The surface that this nanobody covered on its target, a bacterial NUDIX hydrolase, was mostly loops, with aromatic rings, prolines and exposed backbone on offer. Every structure and every verdict on binding here was predicted by computer, and none was measured.

The target sequence: MHAQPKLTVDAVVFDGEDRLLLIKRKSAPFKGYYALPGGFVEVGETVEQAACRELMEETGVTAKKPQLVGIYSAPGRDPRGHVVSIAFLMELTKATAKAGDDAAAAEFVTDWRSKQLAFDHNKIVSDAVALRRERRK

The starting nanobody: QVQLQESGGGLVQAGGSLRLSCAASGSISGIDMMTWYRQAPGKQREWVATMLFLGGKFYASSVEGRFTLSRDNAKNTVYLQMNSLKPEDTAVYYCNLVGGSQDYWGQGTQVTVSS

Modelled complex:
């Protein structure tokens, strides 16, 4: 039998006012800090489908056109264990006009550049910003 | 290559204090986090504390209030101040650095707390 790393996804979504969609973590590690929406990839879905699903489940937001930002696979990036994340930059299609329970824990944050995010999520956002600028050229 | 060197371990009586250091050297580009783990004989490695990119500090519940992280960016060094030490804190303490899509481990430093 072989121990296996766990596979997750993270979603980077900006709105039209250059605000970043973030959640606040409810559990350790990094309780109370902002993080990107995301979660485990389930059997039977693609990583792109997982990103859209986790985004909807955690924030009530829908987005499309997932574009790969990168694969974040350093073994120590998650103190809970060996977790790999595949991160996507996604285009907002519908804001949280119909907020659910999870929408109260999610927000579009204006000052995201100065916020300490959980895990290596500041690196993910930095990479996503660089990708976003390349597309605008 | 990044190399990590832990120091500051030793033998101390219960209730005492130690300060561990984790110094990073080599080509350091883009540090995302530095984490202390510990491992007692016959046990799994246990997360102790993490310092994140912008200075956020997080602790395992077993050490919160007793251990404090700090850093010296000029020396690329993170410190773990360990106060009110208990025999249960006896372990080899390892530091881990995540950066540049990799992680790096130090060799560990022994902390022994006698009753």
């Amino acid at each position: 039998m072989h121990a296996q790393p766990k596979l997750t996804v993270d979603a980077v979504v900006f709105d039209g006012e250059d605000r970043l969609l973030l959640i606040k973590r409810k559990s350790a590690p990094f309780k109370g800090y902002y993080a990107l929406p995301g979660g485990f990839v389930e059997v039977g879905e693609t990583v792109e489908q997982a990103a859209c699903r986790e985004l909807m489940e955690e924030t009530g937001v829908t987005a499309k056109k997932p574009q790969l930002v990168g694969i974040y696979s350093a073994p120590g990036r998650d103190p809970r264990g060996h977790v790999v994340s595949i991160a996507f930059l996604m285009e907002l299609t519908k804001a949280t006009a119909k907020a659910g329970d999870d929408a109260a824990a999610a927000e579009f944050v204006t000052d995201w550049r100065s916020k300490q995010l959980a895990f290596d999520h500041n690196k993910i956002v930095s990479d996503a910003v660089a990708l976003r600028r390349e597309r605008r050229k | 290559q990044v190399q990590l060197q832990e120091s500051g371990g030793g033998l101390v009586q219960a209730g005492g204090s130690l300060r561990l250091s984790c110094a990073a050297s080599g080509s350091i580009s883009g540090i995302d986090m530095m984490t202390w783990y510990r491992q007692a004989p016959g046990k799994q490695r246990e997360w102790v504390a993490t310092m994140l990119f912008l200075g956020g500090k997080f602790y395992a519940s077993s050490v919160e209030g007793r251990f404090t992280l700090s850093r010296d960016n000029a020396k690329n060094t993170v410190y773990l101040q360990m106060n009110s030490l208990k025999p249960e804190d006896t372990a080899v303490y390892y530091c881990n650095l995540v950066g540049g899509s990799q992680d790096y481990w130090g060799q560990g430093t022994q902390v022994t707390v006698s009753s």

Numbering ran sequentially along each chain, without an antibody scheme. The binder's CDR2 lay against target F30, Y33 and Q116, its CDR1 against target R77, F119 and D120, and its CDR3 against target P75 and G76. Each step placed one or more replacements in the baseline, the best binder up to that point.

The first step was L52F, at a CDR2 leucine that rested on target F30 and Q116. It was inferior by the score. The binder adopted a different pose, with the phenylalanine against target R77, F119 and D120, suggesting that the ring did not fit the leucine's place.

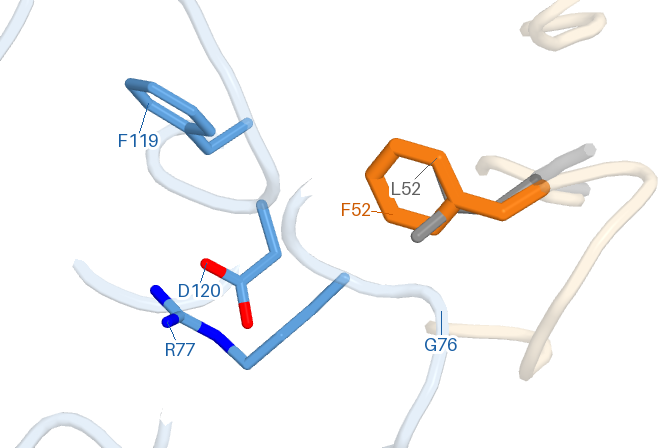
L52F near target G76, R77, F119 and D120, with the old binder laid onto the new pose; the old side chain is gray, the new one orange and target residues blue. Only one of the repeated predictions is pictured each time, with dashes for its possible hydrogen bonds; some don't hold up in repeat predictions, and the text doesn't count them.

Next came L52Y, F53L and F58L together. In CDR2, L52 touched target F30 and Q116, F53 touched N122, and F58 touched F30 and Y33. This variant was far inferior, and no reliable pose emerged. Another ring at 52 may have crowded the site, though any of the three could have contributed.

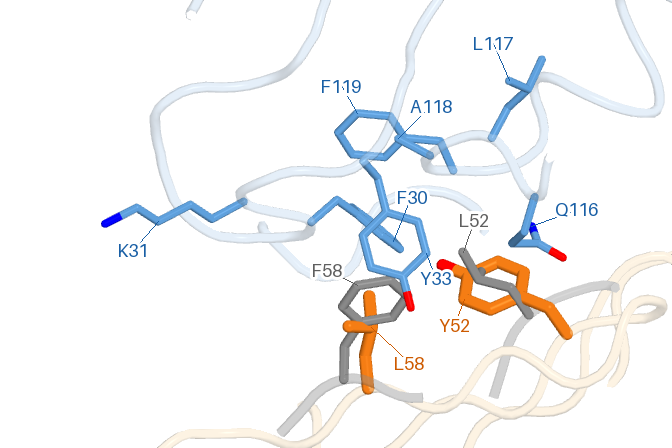
L52Y and F58L near target F30, Y33, Q116 and F119.

Another step combined L52R, G56A and F58R. Binder L52 and F58 shared target F30, while G56 only grazed target Y33 and Q116. By the score, the combination was far inferior. The binder could not be placed with confidence, perhaps because long, positive side chains suited this aromatic patch poorly.

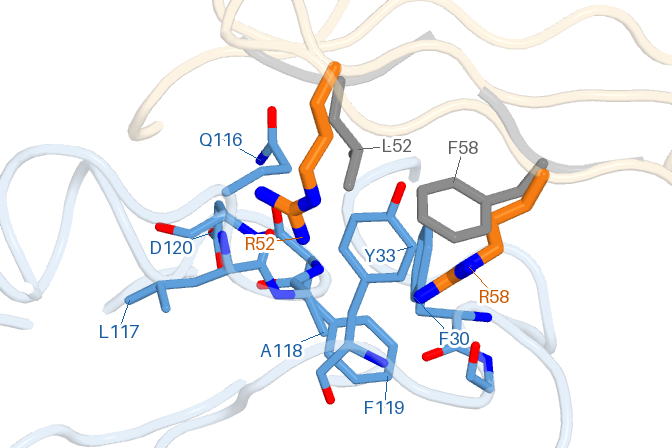
L52R and F58R near target F30, Y33 and Q116, with the variant laid onto the earlier pose.

In CDR3, D103T replaced an aspartate that lay against target P75 and hydrogen-bonded to the backbone of G76. The result was inferior to the baseline. Threonine kept the proline contact but lost the bond, which probably depended on the carboxylate's reach and ability to accept hydrogen bonds.

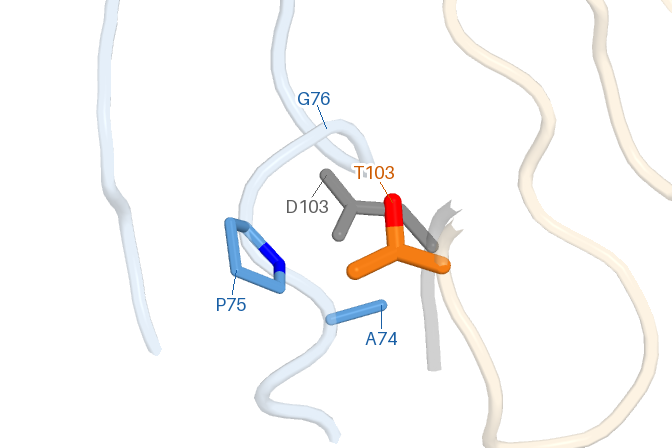
D103T beside target A74, P75 and G76.

Nearby, V98T altered a valine that sat on target G76. The score ranked it far inferior, and the pose became uncertain. Threonine has nearly the shape of valine, so the likely cost was a hydroxyl in a spot that favored a nonpolar group.

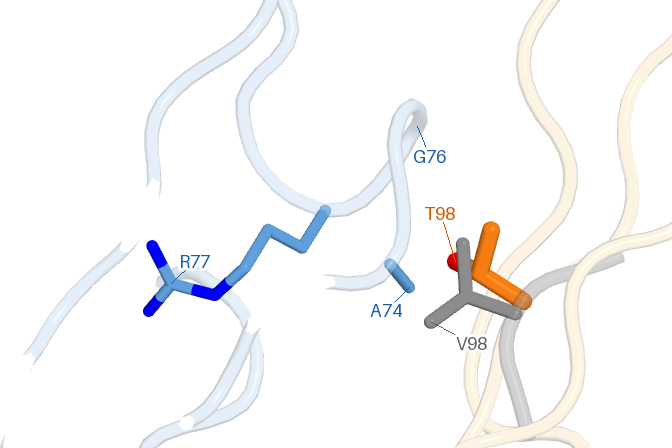
V98T beside target A74, G76 and R77.

Back in CDR2, L54N changed a leucine that leaned on target Q116 and hydrogen-bonded to it through the backbone. This proved far inferior, with no dependable pose. A shorter, polar side chain may have given up the packing that steadied that bond.

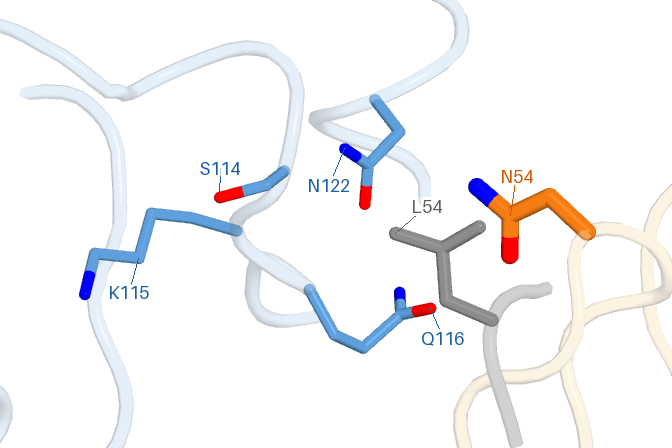
L54N near target S114, K115, Q116 and N122.

Its neighbor was the subject of G55R, where the glycine had only brushed target Q116. The replacement came out inferior by the score. The arginine made a backbone hydrogen bond to Q116, so the contacts did not explain the loss; the turn may have needed glycine's flexibility.

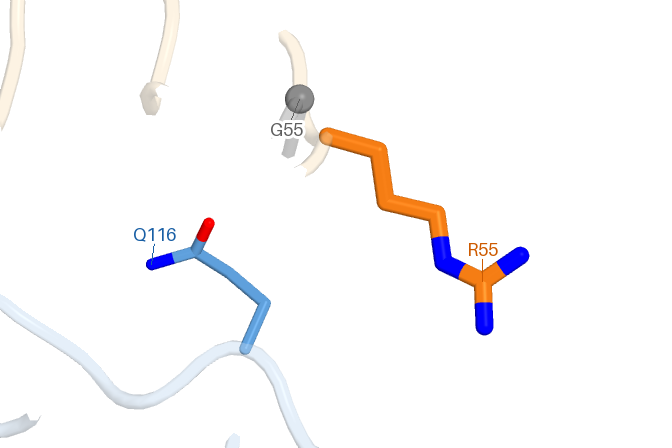
G55R beside target Q116.

D32S, G55Y and V98P then changed all three CDRs at once. Binder D32 had touched target D120, G55 had grazed Q116, and V98 had rested on G76. The trio was far inferior and yielded no trustworthy pose. Tyrosine and proline could each have strained a loop, but their effects could not be separated.

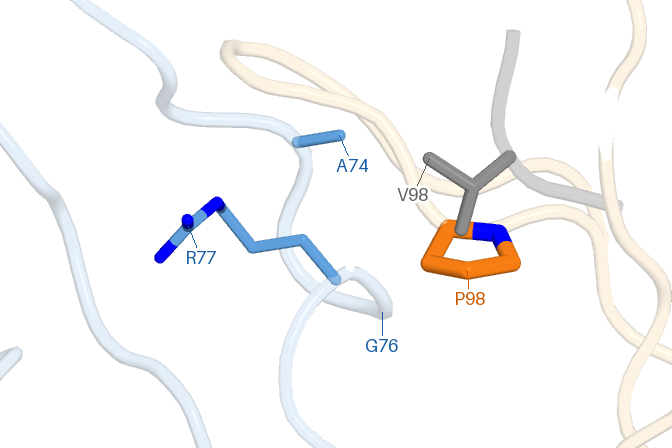
V98P near target A74, G76 and R77, with the variant laid onto the earlier pose.

T50R replaced a small CDR2 residue that touched target F30. Here the score gave a far inferior result, and the binder found no convincing placement. Arginine was plausibly too long for the space, and would have brought positive charge near target R77.

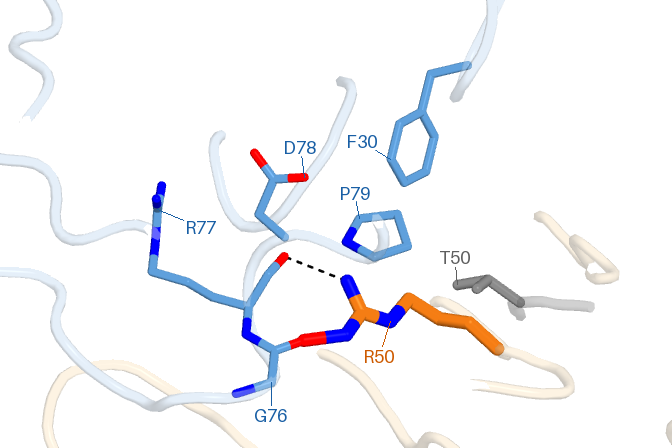
T50R near target F30, R77, D78 and P79.

F58M exchanged the CDR2 ring lying on target F30 and Y33 for a flexible chain. It was superior by the score and became the baseline. Methionine lay against target P29 and F30, and binder K57 gained a backbone hydrogen bond to target Y33, although T50 lost its contact with F30. Removing the rigid ring may have let the neighboring backbone settle closer.

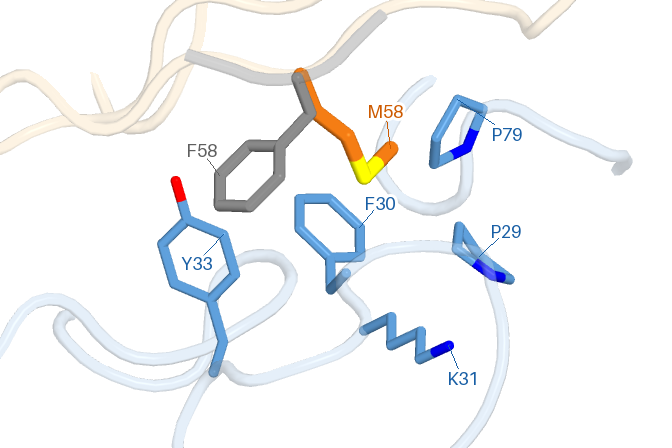
F58M near target P29, F30 and Y33.

With M58 in place, G99L added a side chain to a CDR3 position that had no steady target contact. It ranked inferior. The leucine found no partner either. Binder L52 gained target Y33, but M33 lost target D120 and V98 lost A74, hinting at an indirect effect on loop shape.

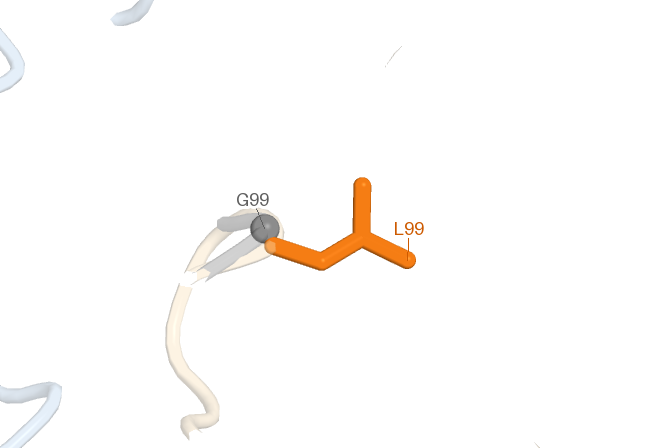
G99L, with no target residue close enough to be drawn.

D103S returned to the aspartate that touched target P75 and bonded to the G76 backbone. By the score, serine was inferior. It contacted target A74 and P75 and bonded to the P75 backbone instead, while binder V98 gained target R77. As with threonine, a hydroxyl seemed a poor substitute for the carboxylate at G76.

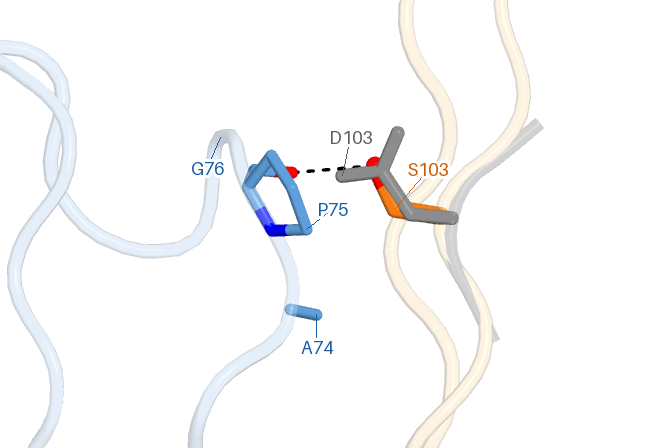
D103S beside target A74, P75 and G76.

In CDR1, I31M changed an isoleucine with no consistent target contact. The variant was far inferior to the baseline. Methionine made no steady contact either, so the interface offered no explanation; the branched isoleucine may have supported the loop's own shape.

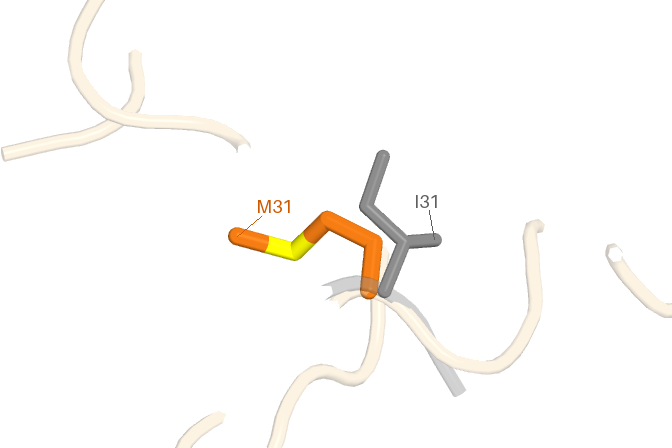
I31M, with no target residue close enough to be drawn.

L54R revisited the leucine that now lay against target K115 and Q116, its backbone bonded to Q116. The score placed this variant as inferior. Arginine kept its hold on Q116, touched target N122 and bonded to the backbone of R113 and K115. However, binder G55 lost its backbone bond to Q116, M33 lost target D120, and V98 lost A74. The new bonds apparently came at the expense of the wider fit.

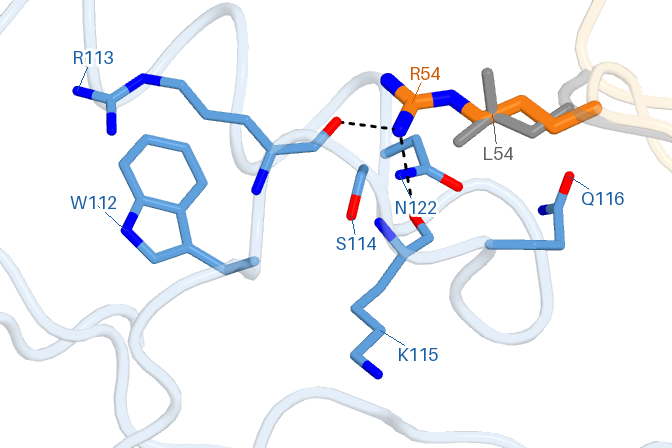
L54R near target R113, K115, Q116 and N122.

S101N lengthened a CDR3 serine that only skimmed target A74. This step was superior, and the asparagine joined M58 in the baseline. It hydrogen-bonded to the backbone of target I71, S73 and A74, while binder V98 traded target A74 for R77. An amide can both donate and accept hydrogen bonds, and it probably reached backbone groups that serine could not.

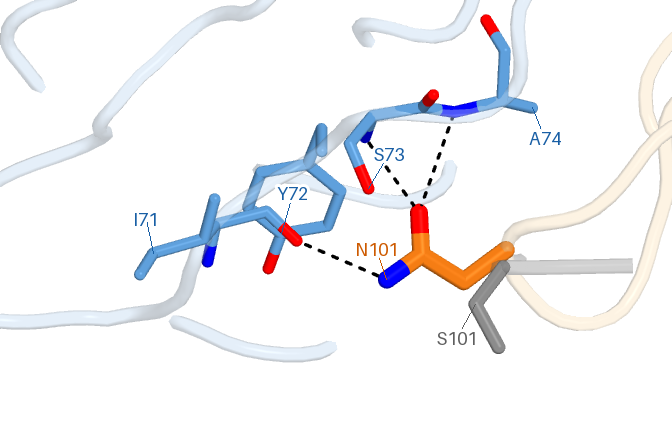
S101N beside target I71, Y72, S73 and A74.

D32N, M33L and M58D followed as a group. Binder D32 had touched target D120, M33 had touched R77, F119 and D120, and M58 had touched P29, F30 and Y33. Together they were superior by the score, and all three were carried forward.

Binder N32 had no steady contact, L33 kept target F119 and D120, and D58 kept P29 and F30 while bonding to the F30 backbone. Binder I31 now reached target N122 and K123, and L52 reached F119. Removing an acid beside target D120 may have eased repulsion, and the new backbone bond may have helped, but no single replacement could be credited.

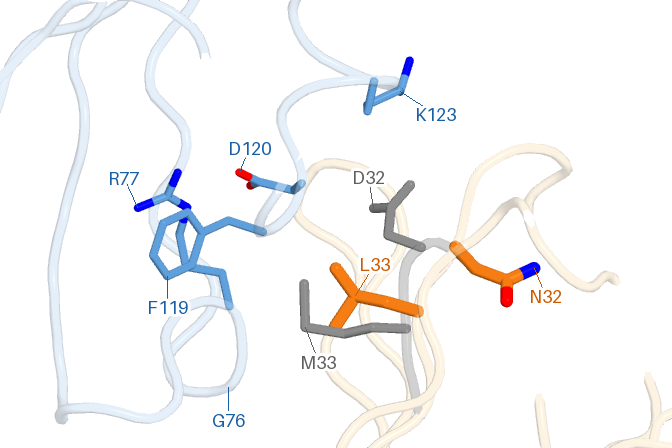
M33L and D32N near target R77, F119, D120 and K123.

F53Y, D58F and D103F then introduced aromatic side chains. Binder F53 had grazed target Q116 and N122, D58 had touched P29 and F30 and bonded to the F30 backbone, and D103 had touched P75 and bonded to the G76 backbone. The set was far inferior by the score.

Binder Y53 lay on target N122, F58 on F30 and Y33, and F103 on A74 and P75, with neither aspartate's bond preserved. Binder N32 gained target D120 and L33 gained R77, but I31 lost N122 and K123, and G56 lost its backbone bond to Q116. The added packing probably could not repay the lost hydrogen bonds.

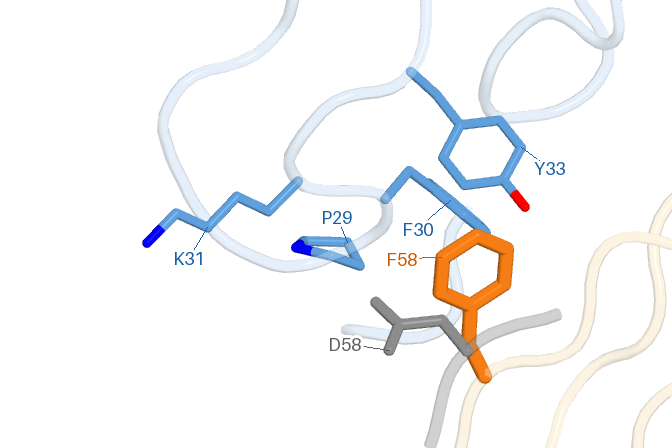
D58F near target P29, F30, K31 and Y33.

The best design overall therefore carried D32N, M33L, F58D and S101N. It was far superior to the start by the score, with a confidently predicted interface.

Its sequence: QVQLQESGGGLVQAGGSLRLSCAASGSISGINLMTWYRQAPGKQREWVATMLFLGGKDYASSVEGRFTLSRDNAKNTVYLQMNSLKPEDTAVYYCNLVGGNQDYWGQGTQVTVSS

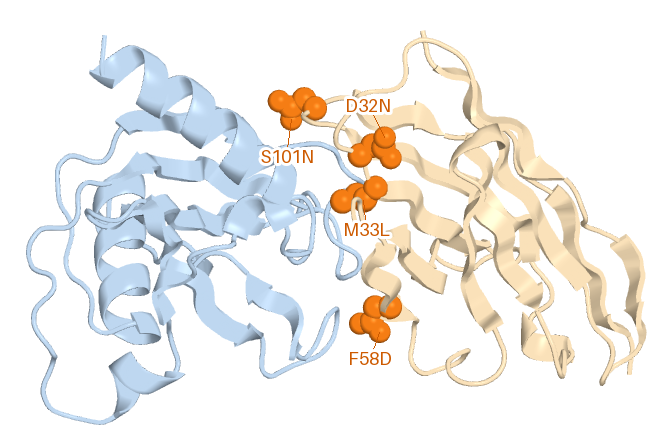
The whole final complex, with the target pale blue, the binder pale orange and side chains that differ from the start as orange spheres.

What the predictions favored against this target was compact nonpolar packing, bordered by hydrogen bonds to exposed backbone. On the binder, that meant leucine at 52 against target F30, Y33, Q116 and F119, leucine at 54 against Q116, and valine at 98 against A74, G76 and R77. Binder W47 and T50 completed the packing around target P29, F30 and P79. CDR1 did best with isoleucine at 31 and, as part of a combined step, a neutral 32 and leucine at 33 near target D120.

The favored polar partners were binder N101 for the target backbone at I71 and S73, and D103 for the backbone at G76. Position 58 preferred methionine to phenylalanine, and in the best design its aspartate bonded to the target's F30 backbone. The binder's own backbone from 54 to 57 held target Q116 and Y33.

The predictions argued against extra bulk at binder 50 or 52, polar replacements at 54 or 98, giving up the glycines at 55 or 99, and replacing the aspartate at 103. They favored new contacts that left this core fit intact.